The target is a thioesterase domain-containing protein from Bacillus, possibly just one domain of it. The site lies mostly on its beta strands, with some neighbouring loop and helix residues.

Target sequence: MDKRMKRVKETITVVANLQCDYIKQVEIGERLRVYVKPEKVGSSSLILHYLGENEQQEPCFTGSVTMVQINKETGAPVPFTEEEKRDISSSTK

The starting design, an 87-residue minibinder: SSLTVTAEGLDIVVRPVKPEEVDVPPDVRAFDVVVRPAPGSKARKLKRVPRKERVVPIMIAANVAANGMDPDAIERLMEQIRRDLAQ

Backbone model:
């Protein structure tokens, strides 16, 4: 019988791509309002879009991040659960 | 709950904004982010966050707040970014 290792988190999320456009400088101590929305939700991948605004509601940056959920040991993609997909899409509204 | 990520002598403090505080579509999350010198930091005269060195950490910090990315992933991404920006 296999000596079972204690359950360790089997998945990690990695960033496969990151893009950013800089529009306006941000001051130290200034509050930014950052909006994040799902641009695309795949079976094991997620593309998020970002918009950062200063206190005057001027755009300071935009960007996107592509994340992939993978198995920690094998590197193979691991599908998101339906609950995870729902949470990503702001199902709590 | 809020999150603080420290990078390059700066603290990036992220607080989720409650839905009643903003008028956004249901699939959009909002966060308030402040970038300030970390305690004991030598970022003494910095008045502005340089565009290329700090915006990506802000995006990553907001991503962690939104999705609960583990601390090891944060550190790996921050190291990659520091290397890219040092060029």
């Amino acid at each position: 019988m296999d000596k079972r290792m204690k359950r360790v988190k089997e998945t990690i999320t990695v960033v496969a791509n990151l893009q950013c456009d800089y529009i306006k400088q941000v001051e130290i101590g200034e509050r930014l309002r950052v909006y994040v929305k799902p641009e695309k939700v795949g079976s094991s991948s997620l593309i998020l879009h970002y918009l950062g605004e200063n206190e005057q509601q001027e755009p300071c940056f935009t960007g996107s991040v592509t994340m992939v959920q993978i198995n920690k040991e094998t590197g193979a993609p691991v599908p998101f659960t339906e609950e995870e997909k729902r949470d990503i899409s702001s199902s709590t509204k | 709950s809020s999150l603080t990520v420290t990078a390059e002598g700066l603290d990036i403090v992220v607080r989720p904004v409650k839905p009643e505080e903003v008028d956004v579509p249901p699939d959009v999350r909002a966060f308030d982010v402040v970038v300030r010198p970390a305690p004991g930091s030598k970022a003494r005269k910095l008045k502005r966050v340089p565009r290329k060195e700090r915006v990506v950490p802000i995006m990553i910090a907001a991503n962690v707040a939104a999705n609960g990315m583990d601390p090891d992933a944060i550190e790996r991404l921050m190291e990659q970014i520091r290397r890219d920006l040092a060029q």

Binder strand 3 (around R29 to V35) pairs backbone to backbone with the target stretch from G29 to V36. A binder loop runs along target Q25 to I28, and binder helix 1 lies on target L18, C20, Y22, Y50 and F61. Every structure and outcome here is a computer prediction, and none is a measurement. Mutations are always in the binder, and each trial is compared with the incumbent, the best design up to that point.

Trial 1 is R29N+D32K, both in strand 3. Binder R29 hydrogen-bonds to the backbone of target V36 and D87, while binder D32 forms salt bridges with target R31 and R33. The computed result is much weaker binding. The model cannot place this binder with any confidence. A lysine facing two arginines probably turns attraction into repulsion, though losing R29 could matter too.

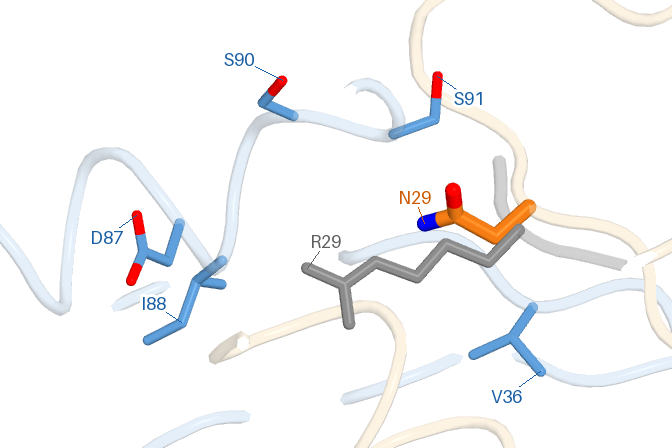
R29N near target V36, D87 and S90, with the old side chain in gray, the new one in orange and target residues in blue. These views use one predicted model apiece and draw its polar contacts as dashes; only those that persist from model to model count as bonds in the text.

Trial 2 is K47P+N63K. Binder loop residue K47 makes a backbone hydrogen bond with target I28, and N63 in helix 1 hydrogen-bonds to target Y50 and touches M67. The pair is predicted to preserve affinity. Proline, which has no backbone NH, loses steady contact, while K63 bonds to target T13 and stays against M67. The binder shifts and sheds some helix 1 packing, so this may be an exchange of comparable contacts.

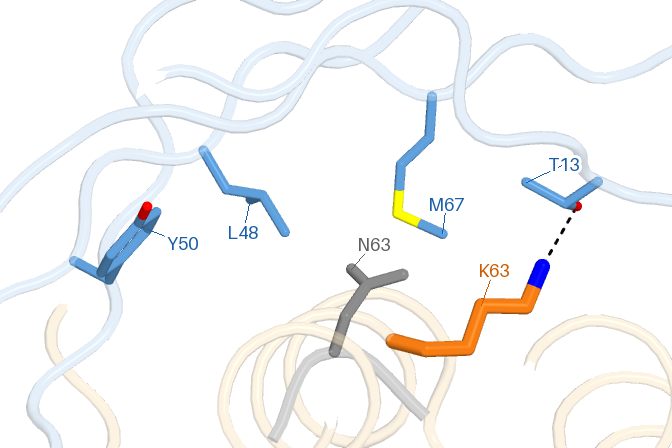
N63K among target T13, L48, Y50 and M67.

Trial 3 is R48H+R76L. Binder loop residue R48 rests on target Q25, and R76 in helix 2 grazes target I12 and T13. The takeaway is that predicted binding holds steady. Histidine still covers Q25 and leucine finds no lasting partner, so neither arginine seems essential here.

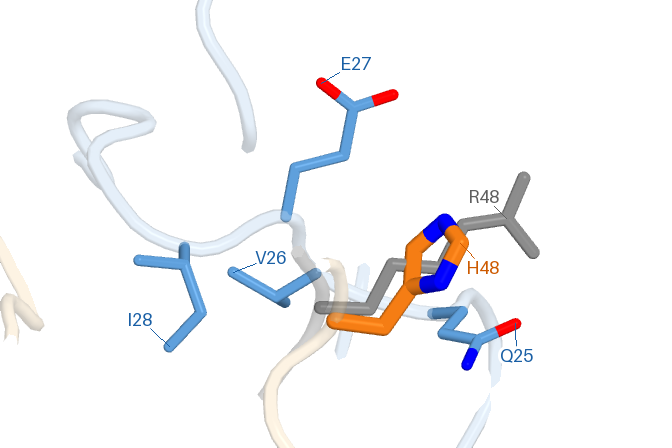
R48H beside target Q25 to I28.

Trial 4 is A30V+R51K. Binder A30 in strand 3 sits against target Y35, and R51 in helix 1 against target Y22. With the incumbent as the baseline, modelled affinity stays where it is. Valine also reaches target R33, and lysine keeps the Y22 contact while adding a hydrogen bond through its backbone. These modest additions apparently count for little.

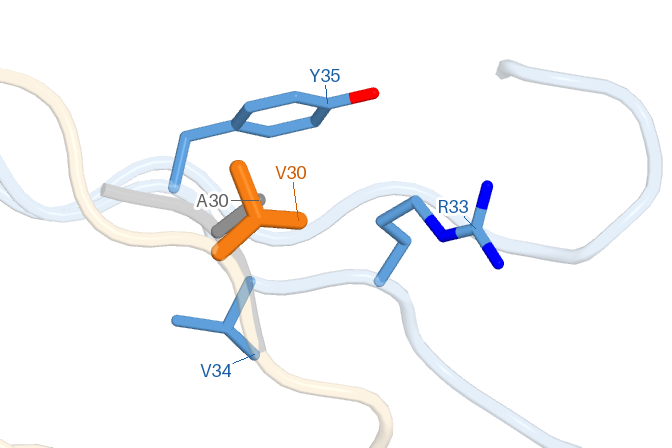
A30V against target R33, V34 and Y35.

Trial 5 is R54I+L77P. Binder R54 in helix 1 has no lasting target contact, and L77 in helix 2 leans on target V15. Predicted binding rises, and this becomes the incumbent. I54 packs against target V26, while P77 only brushes V15. Binder M59 and N67 pick up target L18 and M67 respectively, although binder V49 lets go of V26. A branched hydrocarbon meeting a valine is a plausible source of the gain, but the two mutations are not separated.

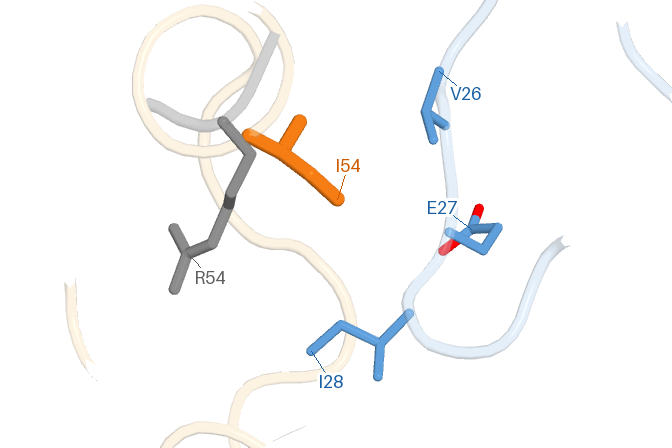
R54I next to target V26, E27 and I28.

Trial 6 is V56I, at a helix 1 position touching target L18. In this model, it leaves the binder no better or worse at binding. Isoleucine meets the same leucine, and its extra carbon finds no new partner.

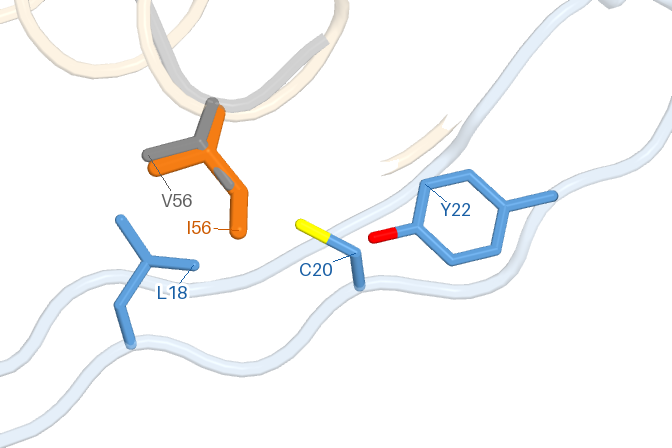
V56I near target L18, C20 and Y22.

Trial 7 is A30S+L46F. Binder A30 contacts target Y35, and loop residue L46 now only skims target I28. Computed binding is essentially unaltered. Serine stays on Y35, and phenylalanine gets no better hold on I28. Together with trial 4, this suggests position 30 accepts various small side chains.

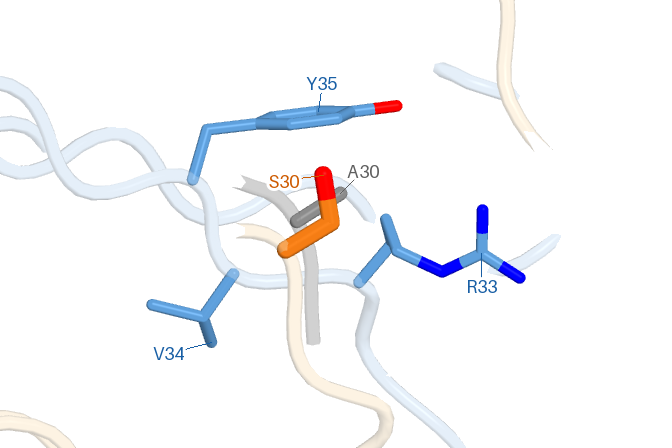
A30S beside target R33, V34 and Y35.

Trial 8 is P37Y+Q80Y. Binder P37 in strand 3 lies on target I28, while Q80 in helix 2 has no regular partner. Affinity is predicted to stay about the same. Y37 takes over the I28 contact, Y80 engages nothing steadily, and binder N67 leaves target M67. The rings seem to add bulk without covering anything new.

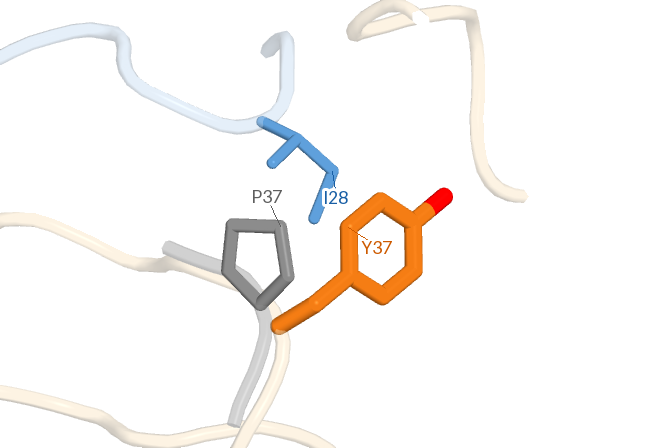
P37Y against target I28.

Trial 9 is L46I+K47E. Both binder loop residues lightly touch target I28, and K47 also skirts target E27. The prediction is that binding holds steady. Neither replacement keeps a stable contact. Even a charge reversal near E27 is tolerated, which suggests these side chains contribute little.

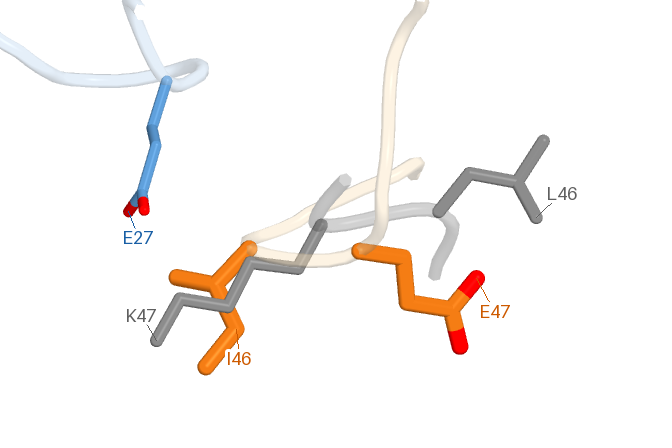
L46I+K47E near target E27, with the old binder overlaid on the new pose.

Trial 10 is V22I+K52A. Binder loop residue V22 grazes target R33, and K52 in helix 1 grazes target Y22. Predicted affinity remains at the incumbent's level. Both contacts stay marginal, as you might expect at the rim. Elsewhere, binder A30 and M69 gain target R33 and T13 respectively, while binder I60 loses target L18.

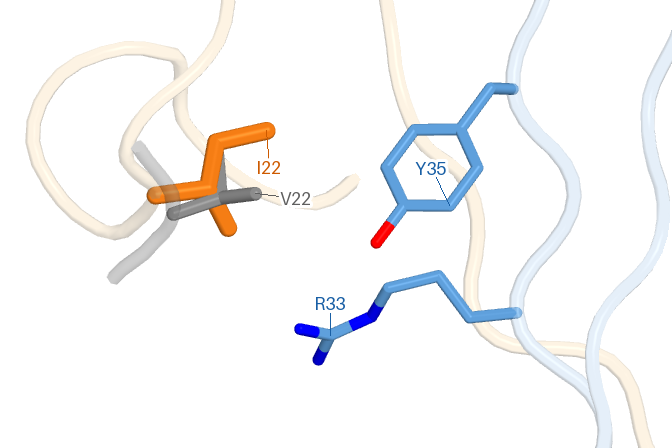
V22I near target R33 and Y35.

Trial 11 is V55K, in helix 1, where the valine nestles against target C20, Y22 and F61. Modelled binding rises, making this the incumbent. The binder shifts, and K55 lies on target L18, presumably using the hydrocarbon part of its chain. Binder V49 recovers its backbone bond with target V26, binder R48 hydrogen-bonds to target Q25, and binder V33 moves from target V34 to L32. This single mutation earns the credit, though the benefit may come from reseating the binder, since no charge pair appears for the lysine.

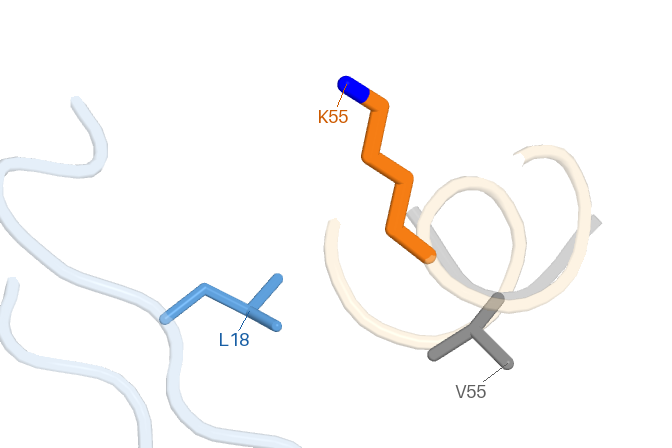
V55K at target L18, with the old binder overlaid on the new pose.

Trial 12 is D32T+I58P. Binder D32 holds a salt bridge with target R33, and I58 in helix 1 fits against target L18, Y50 and F61. In this model, the pair leaves the binder far worse at binding. T32 rests on target R31 with no salt bridge, P58 has no stable contact, and binder L46 and K47 lose target I28. Two anchors go at once, which could explain the drop, but this trial cannot apportion the blame.

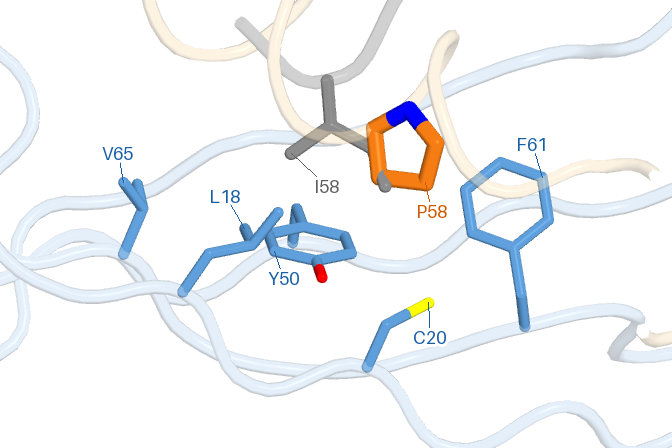
I58P facing target L18, C20, Y50, F61 and V65.

Trial 13 is D32T+R76F. Binder D32 again starts out paired with target R33. Binder R76 now bonds to the backbone of target K9 and sits near the like charge of target K72. Computed binding is about unchanged. T32 touches target R31, F76 settles on target I12 and V14, and binder A66 and N67 engage target T13. Either the salt bridge is dispensable or the new contacts make up for it.

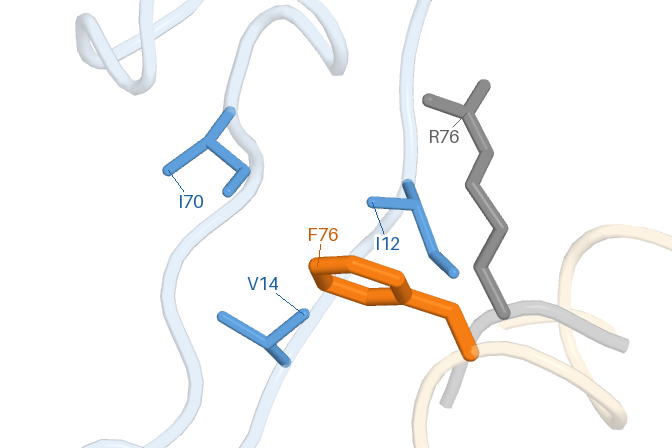
R76F by target I12, V14 and I70, with the old binder overlaid on the new pose.

Trial 14 is V64L, at a helix 1 position with no steady target contact. It is predicted to preserve affinity. Leucine does not engage the target either, and new packing elsewhere (binder V17 on target R33, binder R76 on target I12) makes no evident difference.

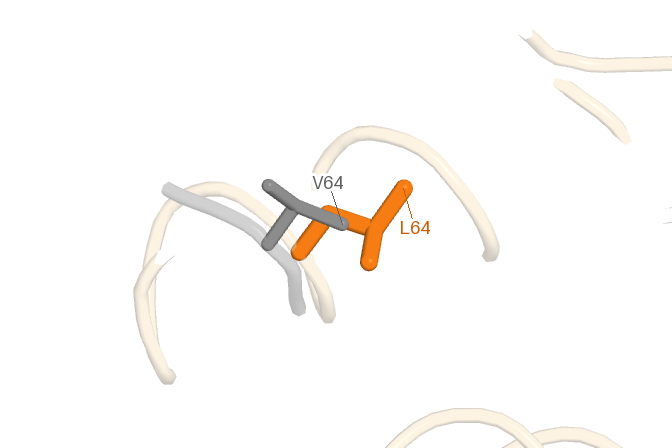
V64L, with no target residue near enough to draw.

Trial 15 is I58P+P77L. Binder I58 contacts target L18, Y50 and F61, while P77 has no lasting partner. The takeaway is that predicted binding improves, and both mutations pass into the incumbent. This time P58 keeps the isoleucine's partners, and the restored L77 brushes target V15. Binder A66 and N67 engage target T13, and binder R76 no longer sits close to target K72. Removing a proline from helix 2 may help that part of the binder settle, but that is inference. Set against trial 12, this shows that how P58 fares depends on the surrounding sequence.

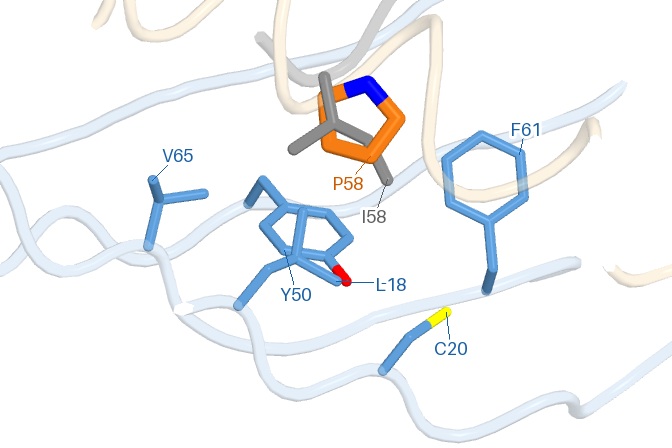
I58P among target L18, C20, Y50, F61 and V65.

Trial 16 is E8L, in a binder loop with no regular target contact. Relative to the incumbent, it sharply lowers predicted affinity. L8 has no steady partner either, yet the binder moves, its K47 and V49 lose their backbone bonds with target I28 and V26, and its R15 approaches target R33. Contacts at position 8 do not explain this, though the glutamate may support the binder's own fold or charge balance.

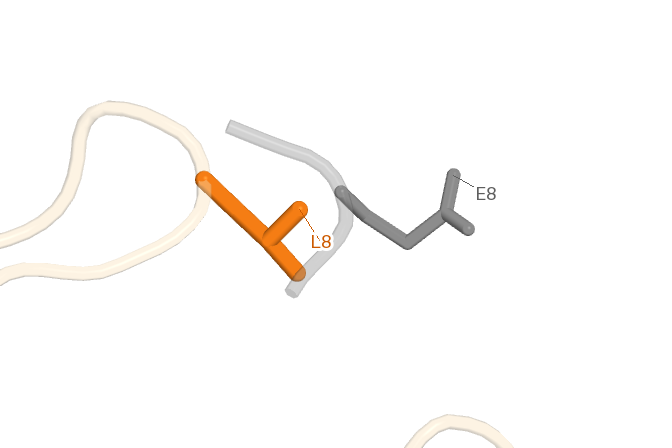
E8L, with the old binder overlaid on the new pose and no target residue near enough to draw.

Trial 17 is R36A, at a strand 3 residue that only skims target I28. Modelled binding drops steeply. Alanine skims I28 too, but the binder shifts, losing the hydrogen bonds from its K47 to target I28 and from its R48 to target Q25. The local contact cannot account for that, so the arginine may have an indirect structural role.

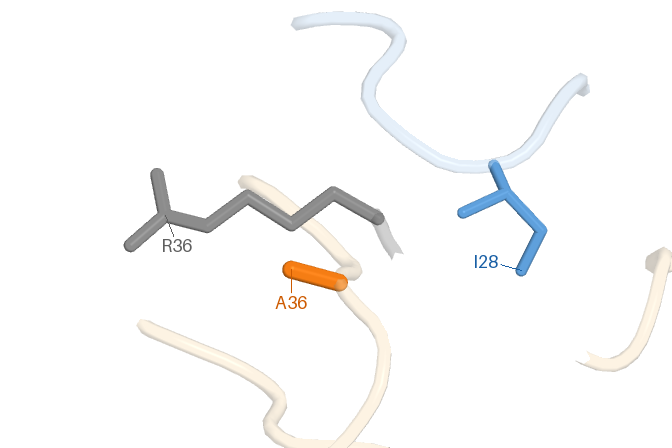
R36A next to target I28.

Trial 18 is D27F+V34Q. Binder loop residue D27 lies against target P38 and S89, and binder V34 in strand 3 against target G29 and R31. In this model, the binder ends up much worse at binding. F27 goes to target K37, which binder V28 loses. Q34 keeps the valine's partners and adds a hydrogen bond to the G29 backbone, but the pose shifts and the bond between binder K47 and target I28 breaks. A bulky ring at 27 or the loss of a strand-favoring valine could be responsible.

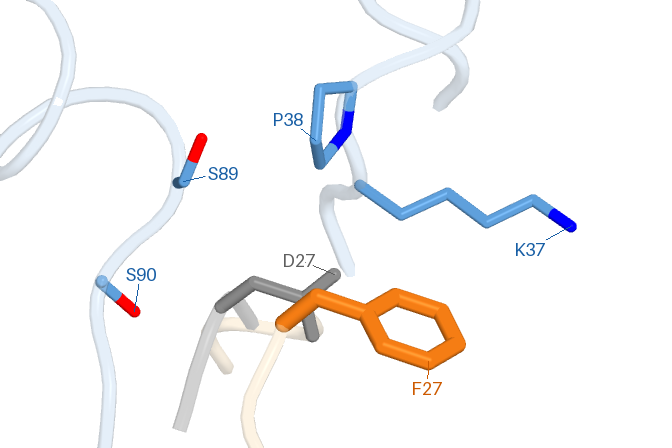
D27F near target K37, P38, S89 and S90.

Trial 19 is D32T+P58I. Binder D32 pairs with target R33, and P58 sits on target L18, Y50 and F61. Computed binding is roughly unaltered. T32 just grazes target L32 and R33, and I58 covers the same patch as proline. Binder R51 gains a hydrogen bond to target Y22, while binder P26 loses its backbone pairing with target S91. Neither the proline nor the salt bridge looks indispensable.

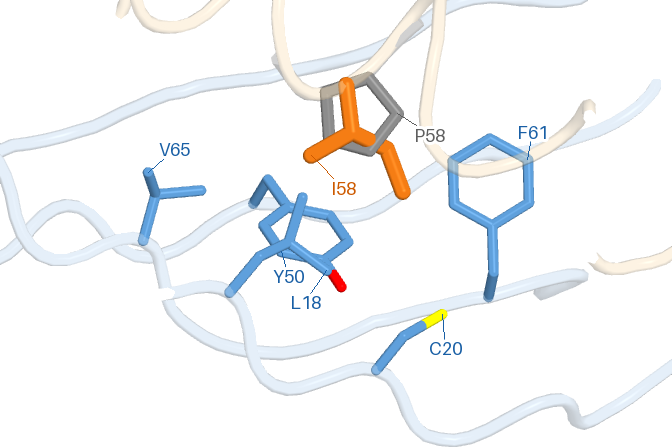
P58I against target L18, C20, Y50, F61 and V65.

The best design overall comes from trial 15. It differs from the start by R54I+V55K+I58P, with position 77 back to leucine. Its modelled interface is confident, and it is predicted to bind far better than the starting design.

Final sequence: SSLTVTAEGLDIVVRPVKPEEVDVPPDVRAFDVVVRPAPGSKARKLKRVPRKEIKVPPMIAANVAANGMDPDAIERLMEQIRRDLAQ

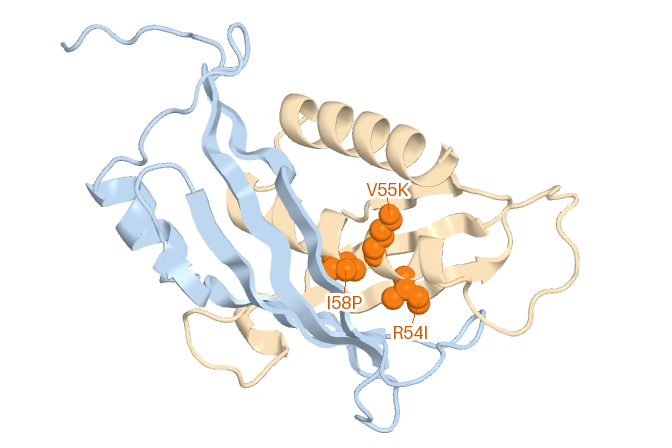
The final complex, with the target in pale blue, the binder in pale orange and side chains that differ from the start as orange spheres.

So what does this target want? The predictions favor a binder strand whose positions 29, 31, 33 and 35 pair with the backbone of target V36, V34, L32 and G29, backed by a loop running along target V26 and I28. Binder position 30 can take a small side chain against target Y35. At 32, aspartate complements target R33, and threonine passes in some combinations.

On binder helix 1, they favor a hydrophobic residue at 54 against target Y22, V26 and F61, lysine over valine at 55 beside target L18, and a nonpolar residue at 58 on target L18, Y50 and F61. Isoleucine holds that last patch consistently, while proline does so only in some contexts. Binder A66 and N67 at target T13, and R76 on target I12 and V14, extend the interface.

The predictions argue against removing binder E8 or R36, however little they touch the target, and against R29N+D32K and D27F+V34Q. They also disfavor D32T+I58P, at least with proline at 77. Simply enlarging side chains at binder positions 22, 37, 46, 56, 64 or 80 brings no predicted gain in the combinations tried.